Fitting an antibody to a bacterial polymer-forming cytoskeletal protein

A tryptophan on one of the target's strands was the most distinctive residue of the site, a broad aromatic ring on a surface bordered by polar and charged loops. The target was a polymer-forming cytoskeletal protein from a Verrucomicrobiota bacterium, possibly just one domain of it, and the binder was an antibody Fv. Every structure and every rise or fall in binding described here was predicted, not measured.

Target sequence: MKSVAGAEADSANAEIPGSGSGTFSVWGDVRLTADAFLRARVQGNVQAAKKLVLAPSAEVSGRVQGGDVCVQGKIEGGLEATGQVWIQAGATLRKQCVAQALRIEPGSDFRGELRVGVVRA

Starting design: VH: EVKLLESGGGLVQPGGSLKLSCAASGFTDDFFLMNWVRQAPGKGLEWIGEIISDNGTTNYTPSLKDKFIISRDNAKNTLYLQMIKVRSEDTALYYCVRIDLFPGMTISWGQGTLVTVSA VL: QAVVTQESALTTSPGETVTLTCRSSTGAVTRRHLANWVQEKPDHLFTGLIGGTSYRNPGVPARFSGSLIGDKAALTITGAQTEDEAIYFCALWHNGGWVFGGGTKLTVL

Predicted starting complex, target first:
Amino acid sequence: MKSVAGAEADSANAEIPGSGSGTFSVWGDVRLTADAFLRARVQGNVQAAKKLVLAPSAEVSGRVQGGDVCVQGKIEGGLEATGQVWIQAGATLRKQCVAQALRIEPGSDFRGELRVGVVRA
Amino acid sequence: EVKLLESGGGLVQPGGSLKLSCAASGFTDDFFLMNWVRQAPGKGLEWIGEIISDNGTTNYTPSLKDKFIISRDNAKNTLYLQMIKVRSEDTALYYCVRIDLFPGMTISWGQGTLVTVSA
Amino acid sequence: QAVVTQESALTTSPGETVTLTCRSSTGAVTRRHLANWVQEKPDHLFTGLIGGTSYRNPGVPARFSGSLIGDKAALTITGAQTEDEAIYFCALWHNGGWVFGGGTKLTVL
Repeated sequence: MKSVAGAEADSANAEIPGSGSGTFSVWGDVRLTADAFLRARVQGNVQAAKKLVLAPSAEVSGRVQGGDVCVQGKIEGGLEATGQVWIQAGATLRKQCVAQALRIEPGSDFRGELRVGVVRA
Repeated sequence: EVKLLESGGGLVQPGGSLKLSCAASGFTDDFFLMNWVRQAPGKGLEWIGEIISDNGTTNYTPSLKDKFIISRDNAKNTLYLQMIKVRSEDTALYYCVRIDLFPGMTISWGQGTLVTVSA
Repeated sequence: QAVVTQESALTTSPGETVTLTCRSSTGAVTRRHLANWVQEKPDHLFTGLIGGTSYRNPGVPARFSGSLIGDKAALTITGAQTEDEAIYFCALWHNGGWVFGGGTKLTVL
């Protein structure tokens, strides 16, 4: 397991399938300024400025904030998106989901408050 | 609609080199991966490698690492595959493949360009 | 290295449901393998169908679906049509690279 403390990335392409084979862990908050395919386990919060895909291997213990968000992994601290959210089969989302629009696939595991159509810029 | 057009294939002698191009158009966003894949006559598909659009990082099938260089000219929206010291087993159709990552993984294929390695 | 295995050939009839499978030599196929399905028609015309296990690509007919069944990735064609006669490849993301299966020739009679 590879680890870093707190992270900020101007490009999240290092988290794309081609960035290596190991599971990546972060202790602290992550700020993503570009579109991101996150494969890391984060013990903290994630704030993404743009599109965010949490890969199946991604696990975030804290809150996730983003623009348009596709959840394929696990979020334990809730999700607040300014745009659209897609929760795919196999994904786990806890606490809350706030989105402009939401699609939940069968086989996803959502538990918490759902607020759709209420968006903050 | 994404369109991919490979070019630069042709006849090359063993030990030679060749640079393939893939012109890309029809993009709807900038969050994608570009790949090269080949298919030798009568064989299956083999992934050569990828280049990440935002930072230019490359990743290759390990056995092919020293045979190919993937690069990109962002201004021309063009992907390249440099082939080095080609051998007869490198005879194949070479495909440019785009993978868009949002909202789900979407795969676009080019039509391929033929490389023939012959003395 | 991983070997990805598909049925070499399957035969079906129009209107029938057929399932193609994709197995990894290293163990069960999971969502982390990001299974992709690609259709090849003559001559060497490739079309992406399914990405990331189950995501049907835009423009792909609804009769195509992707899933995990047991320890394999699966492509299911519900109500096969004659134009579905093709070779179908799966690809799995394995140890930092894509690995293709050998392809399944689907015949629709």

Residues were numbered sequentially along each chain, without an antibody numbering scheme.

The first mutant changed heavy-chain Phe31 to Gly and light-chain Arg31 to Gln. Computed binding went down, and no reliable pose emerged. Phe31 had rested on the target's Asp35, Ala36 and Phe37, while Arg31 had lain against Pro56 and hydrogen-bonded to the backbone of Gln72 and Gly90. Glycine offers no side chain and glutamine has less reach, so either loss could have mattered.

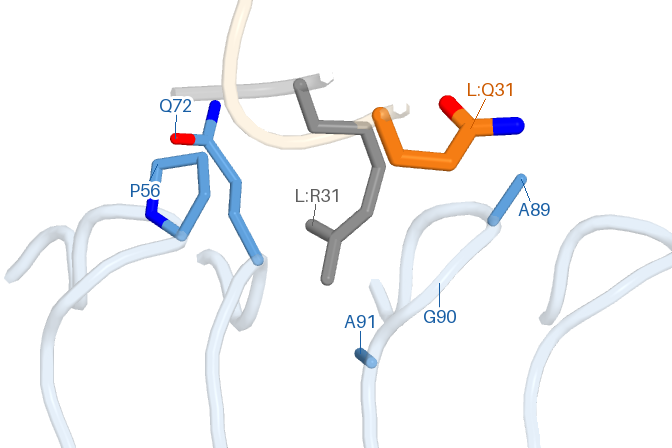
Light-chain Arg31 to Gln near the target's Pro56, Gln72 and Gly90, with the old side chain gray, the new one orange and target residues blue. Here and below, any dashes link polar atoms that lie close in one sampled model; some don't hold up in repeat predictions, and the text doesn't count them.

Heavy-chain Asp29 to Leu, heavy-chain Ile52 to Val and light-chain Trp93 to Phe together lowered computed binding. Leucine could not keep Asp29's salt bridge to the target's Lys51, and phenylalanine offered a smaller ring where Trp93 had met Gly18. Ile52 had only grazed the target. The mutant's placement was too uncertain to show new contacts.

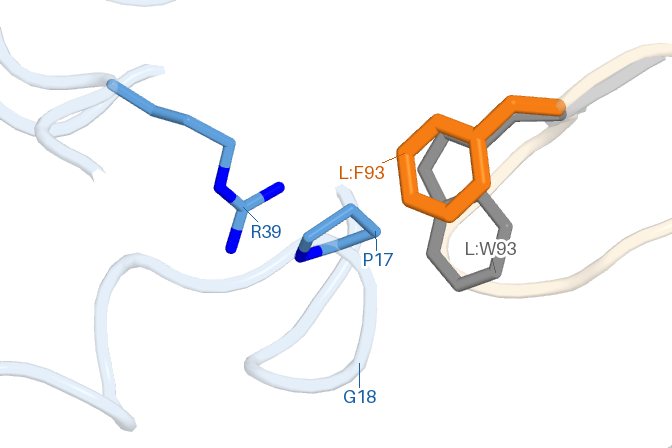
Light-chain Trp93 to Phe, laid onto the earlier pose, beside the target's Pro17, Gly18 and Arg39.

With heavy-chain Glu50 to Thr and light-chain Arg31 to His, computed binding fell and the pose was unresolved. Glu50 had touched the target's Gly18. Histidine, short and mostly neutral, was probably a poor substitute for arginine in reaching the target's backbone carbonyls.

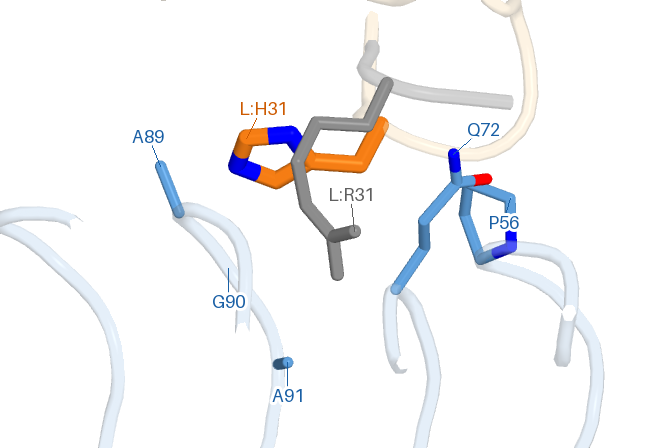
Light-chain Arg31 to His among the target's Pro56, Gln72, Ala89 and Gly90.

The next mutant combined heavy-chain Phe102 to Glu with light-chain Arg31 to Pro and Gly96 to Asp, and computed binding dropped. Phe102 had covered a patch formed by the target's Lys51, Val53, Asp68, Val69 and Cys70. Glutamate would bring a charge onto its greasy part, close to Asp68, and proline could donate none of Arg31's hydrogen bonds. Gly96 had no lasting contact. Without a dependable pose, these explanations remained inferences.

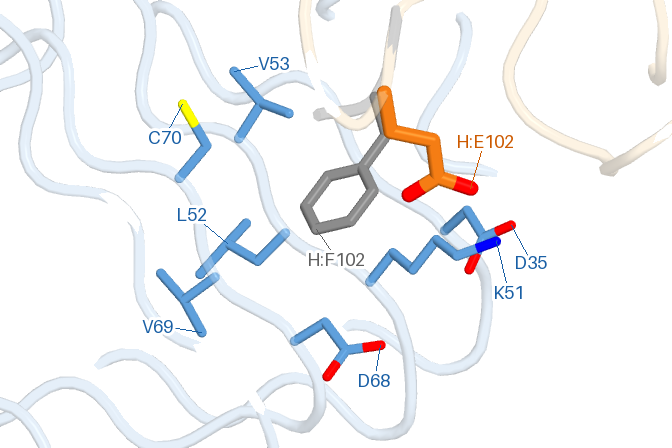
Heavy-chain Phe102 to Glu, laid onto the earlier pose, facing the target's Lys51, Val53, Asp68 and Cys70.

Heavy-chain Phe102 to Trp, heavy-chain Gly104 to Val and light-chain Arg32 to Lys sent computed binding sharply up, and this became the running best. Trp102 covered the same patch with a larger ring. Gly104 had only brushed the target's Gln88, whereas Val104 packed against Trp86. Lys32 kept the contacts with Pro56 and Ser57, though it sat near the like-charged Arg41. The pose also shifted: heavy-chain Glu50 gained a salt bridge to the target's Arg39, and light-chain Arg31 added packing and a backbone hydrogen bond at Ala89. Fuller hydrophobic packing plausibly helped, but no change was tested alone.

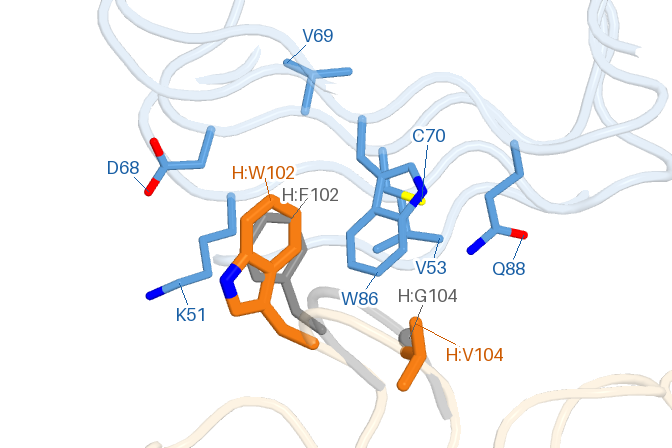
Heavy-chain Phe102 to Trp and Gly104 to Val against the target's Val53, Cys70, Trp86 and Gln88.

Heavy-chain Asp29 to Glu and Leu101 to Glu, with light-chain Tyr55 to Ala, brought computed binding far down and left no credible pose. Leu101 had packed on the target's Phe37, an unwelcoming partner for a carboxylate. Tyr55 had lain against Gln88 and Glu105 and hydrogen-bonded to the latter, all beyond alanine's reach. Glu29 preserved the charge that had paired with Lys51, but that charge had also been close to Asp35.

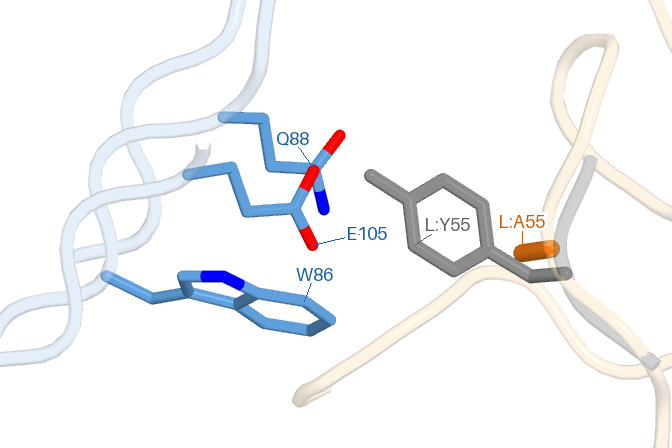
Light-chain Tyr55 to Ala near the target's Trp86, Gln88 and Glu105.

After heavy-chain Asp29 to Asn, heavy-chain Pro103 to Gly and light-chain Tyr55 to Phe, computed binding fell steeply. No trustworthy pose remained, but each change removed something specific: the charge facing the target's Lys51, the proline ring resting on Trp86, and the hydroxyl available to Glu105. Glycine may also have loosened the third heavy-chain binding loop.

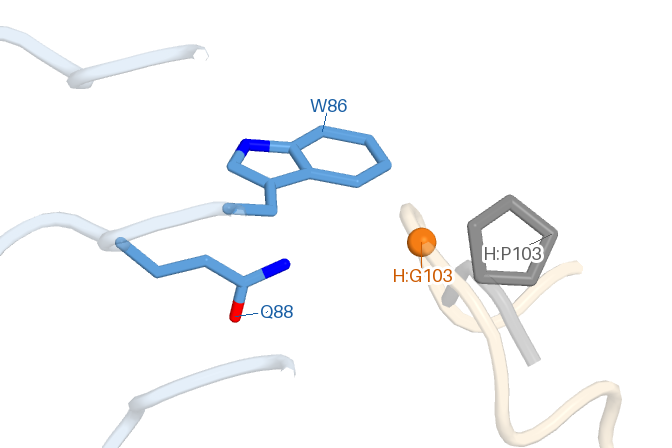
Heavy-chain Pro103 to Gly beside the target's Trp86 and Gln88.

Changing heavy-chain Glu50 to Leu, heavy-chain Ile52 to Glu and light-chain Arg31 to Ile caused a large drop in computed binding, with no settled placement. Hydrophobic side chains could replace neither Glu50's salt bridge to the target's Arg39 nor Arg31's hydrogen bonds to the backbone of Gln72, Ala89 and Gly90. Meanwhile, a charge appeared where Ile52 had packed on Asn13.

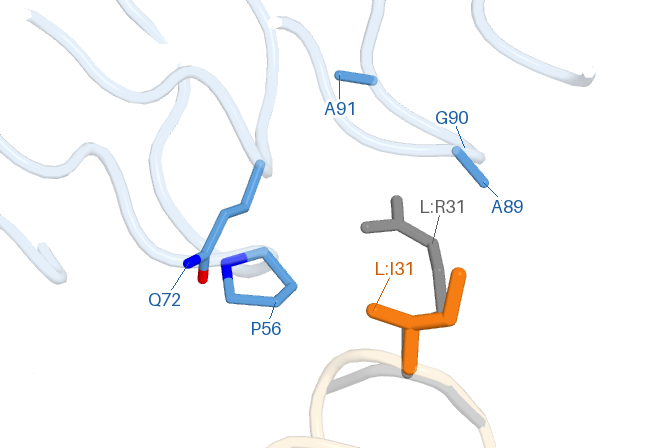
Light-chain Arg31 to Ile, laid onto the earlier pose, near the target's Pro56, Gln72, Ala89 and Gly90.

Another mutant carried heavy-chain Phe31 to Arg, heavy-chain Glu50 to Trp and light-chain Lys32 to Leu. Computed binding went down a long way, and the pose became uncertain. Phe31 had by now spread from the target's Asp35, Ala36 and Phe37 to Lys51 and Val53, where arginine would meet greasy surface and a like charge. Trp50 gave up the pairing with Arg39. Leu32 removed a charge near Arg41, but any benefit was hidden.

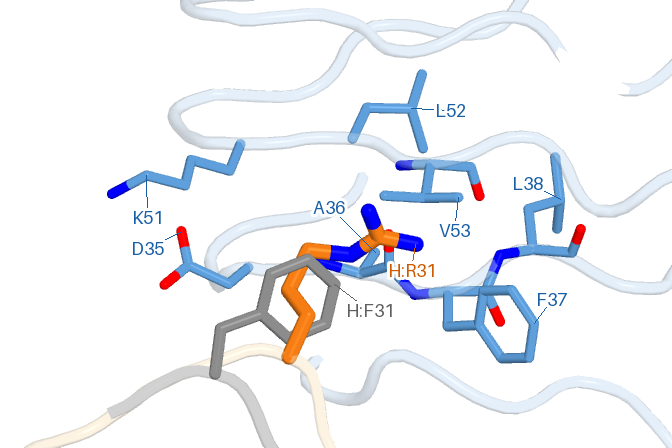
Heavy-chain Phe31 to Arg, laid onto the earlier pose, by the target's Asp35, Phe37, Lys51 and Val53.

Heavy-chain Leu101 to Asp and Val104 to Ala, together with light-chain Gly96 to Trp, cut computed binding heavily. The likely costs were a carboxylate against the target's Phe37 and thinner packing on Trp86. Gly96 had made no consistent contact, and with the mutant's pose in doubt, the effect of a bulky ring there was unknown.

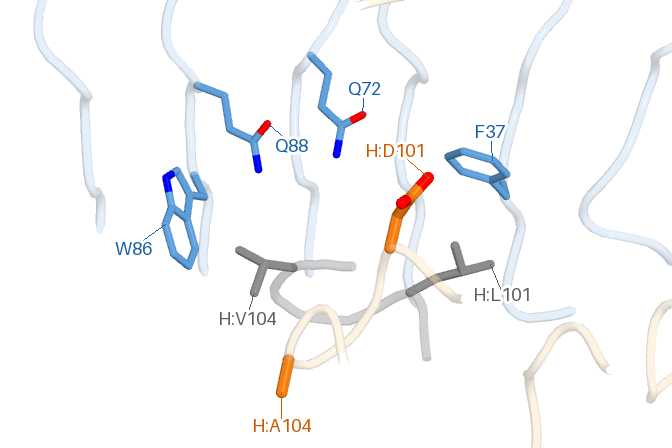
Heavy-chain Leu101 to Asp and Val104 to Ala, laid onto the earlier pose, with the target's Phe37 and Trp86.

With heavy-chain Phe31 to Val and light-chain Gly96 to Asp, computed binding went up, giving a new running best. Val31 lost the target's Ala36 but kept Asp35, Phe37, Lys51 and Val53, and heavy-chain Leu33 now reached Phe37. Asp96, like the glycine, formed no stable contact. Elsewhere, heavy-chain Trp102 lost Val53, and light-chain Arg31 lost Pro56 and its hydrogen bond to Gly90. A compact hydrophobic residue seemed sufficient at heavy-chain position 31, but the contacts did not explain the gain.

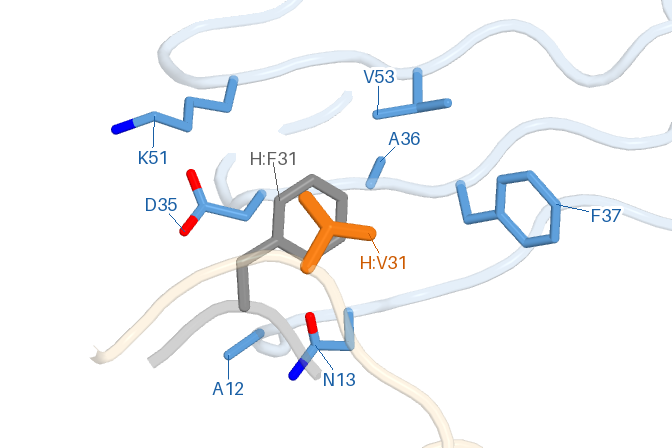
Heavy-chain Phe31 to Val among the target's Asp35, Ala36, Phe37, Lys51 and Val53.

Heavy-chain Ile52 to His and Asp54 to Tyr took computed binding down. Ile52 had skimmed the target's Asn13, and His52 made similarly faint contact with Phe37 and Arg39. Tyr54 packed on Asp35, whereas Asp54 had packed on Ala12. The rings thus traded one set of partners for another, which left the decline without a clear cause.

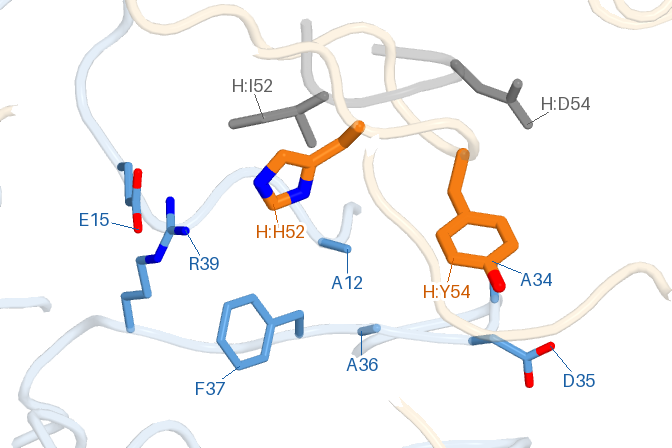
Heavy-chain Ile52 to His and Asp54 to Tyr near the target's Ala12, Asp35, Phe37 and Arg39.

When heavy-chain Asp30 to Leu and Phe32 to Trp were combined with light-chain Arg31 to Ala, computed binding plunged and no convincing pose was found. Asp30, although close to the target's Asp35, had been forming a salt bridge with Lys51. Arg31 had packed on Ala89 and hydrogen-bonded to its backbone. Losing these polar anchors seemed a likelier cause than enlarging Phe32, which had no persistent target contact.

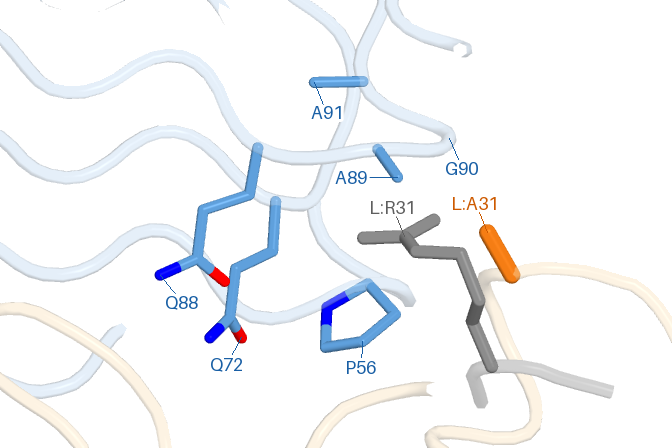
Light-chain Arg31 to Ala near the target's Gln72, Ala89 and Gly90.

Heavy-chain Asn55 to Ser and light-chain Leu34 to Glu raised computed binding, and this mutant took over as the running best. Asn55 had hardly reached the target's Ser11, whereas Ser55 settled against Gly6 and Ala7. Glu34 kept leucine's packing on Pro56 and added a salt bridge to Arg39. The pose shifted, restoring heavy-chain Trp102 to Val53 and light-chain Arg31 to Pro56 and the Gly90 backbone, while heavy-chain Asp30 was no longer close to Asp35. The new charge pair was an attractive explanation, though the changes were never separated.

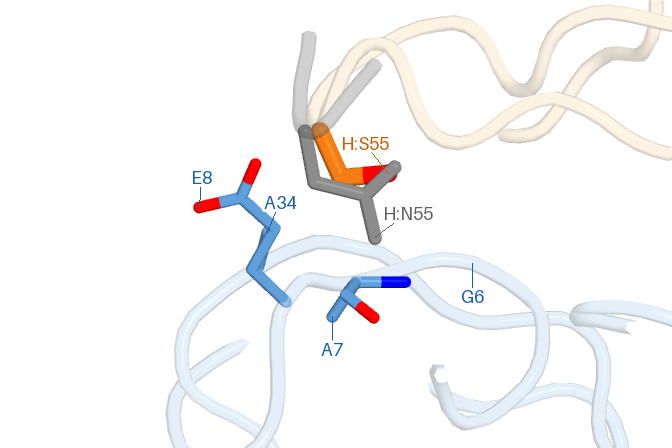
Heavy-chain Asn55 to Ser, with the old binder laid onto the new pose, beside the target's Gly6, Ala7 and Glu8.

That design was the overall best, with a confidently modelled interface and computed binding far above the start. It carried heavy-chain Val31, Ser55, Trp102 and Val104, and light-chain Lys32, Glu34 and Asp96.

Final design: VH: EVKLLESGGGLVQPGGSLKLSCAASGFTDDVFLMNWVRQAPGKGLEWIGEIISDSGTTNYTPSLKDKFIISRDNAKNTLYLQMIKVRSEDTALYYCVRIDLWPVMTISWGQGTLVTVSA VL: QAVVTQESALTTSPGETVTLTCRSSTGAVTRKHEANWVQEKPDHLFTGLIGGTSYRNPGVPARFSGSLIGDKAALTITGAQTEDEAIYFCALWHNDGWVFGGGTKLTVL

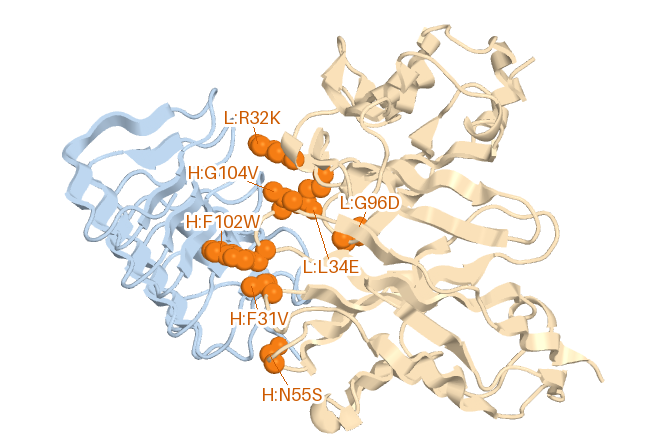
The final complex, with the target pale blue, the binder pale orange and side chains that differ from the start as orange spheres.

The predictions favored hydrophobic cover for the target's strands. In the heavy chain, that meant a large aromatic at 102 over Val53, Val69 and Cys70, Pro103 and Val104 on Trp86, Leu33 and Leu101 on Phe37, and a nonpolar residue at 31, where valine sufficed. Around this core they favored matched polar partners: heavy-chain Asp30 for the target's Lys51, and light-chain Glu34 for Arg39, Lys32 for Glu59, Tyr55 for Gln88 and Glu105, and Arg31 for the backbone of Gln72 and Gly90.

Because every mutant combined changes, these preferences were inferred from patterns. The predictions argued against putting charges at heavy-chain 31, 101 or 102, trimming the side chains on the target's Trp86, and giving up the acidic partners of Lys51 and Arg39. They argued most consistently against replacing light-chain Arg31, since every mutant that did so lost computed binding.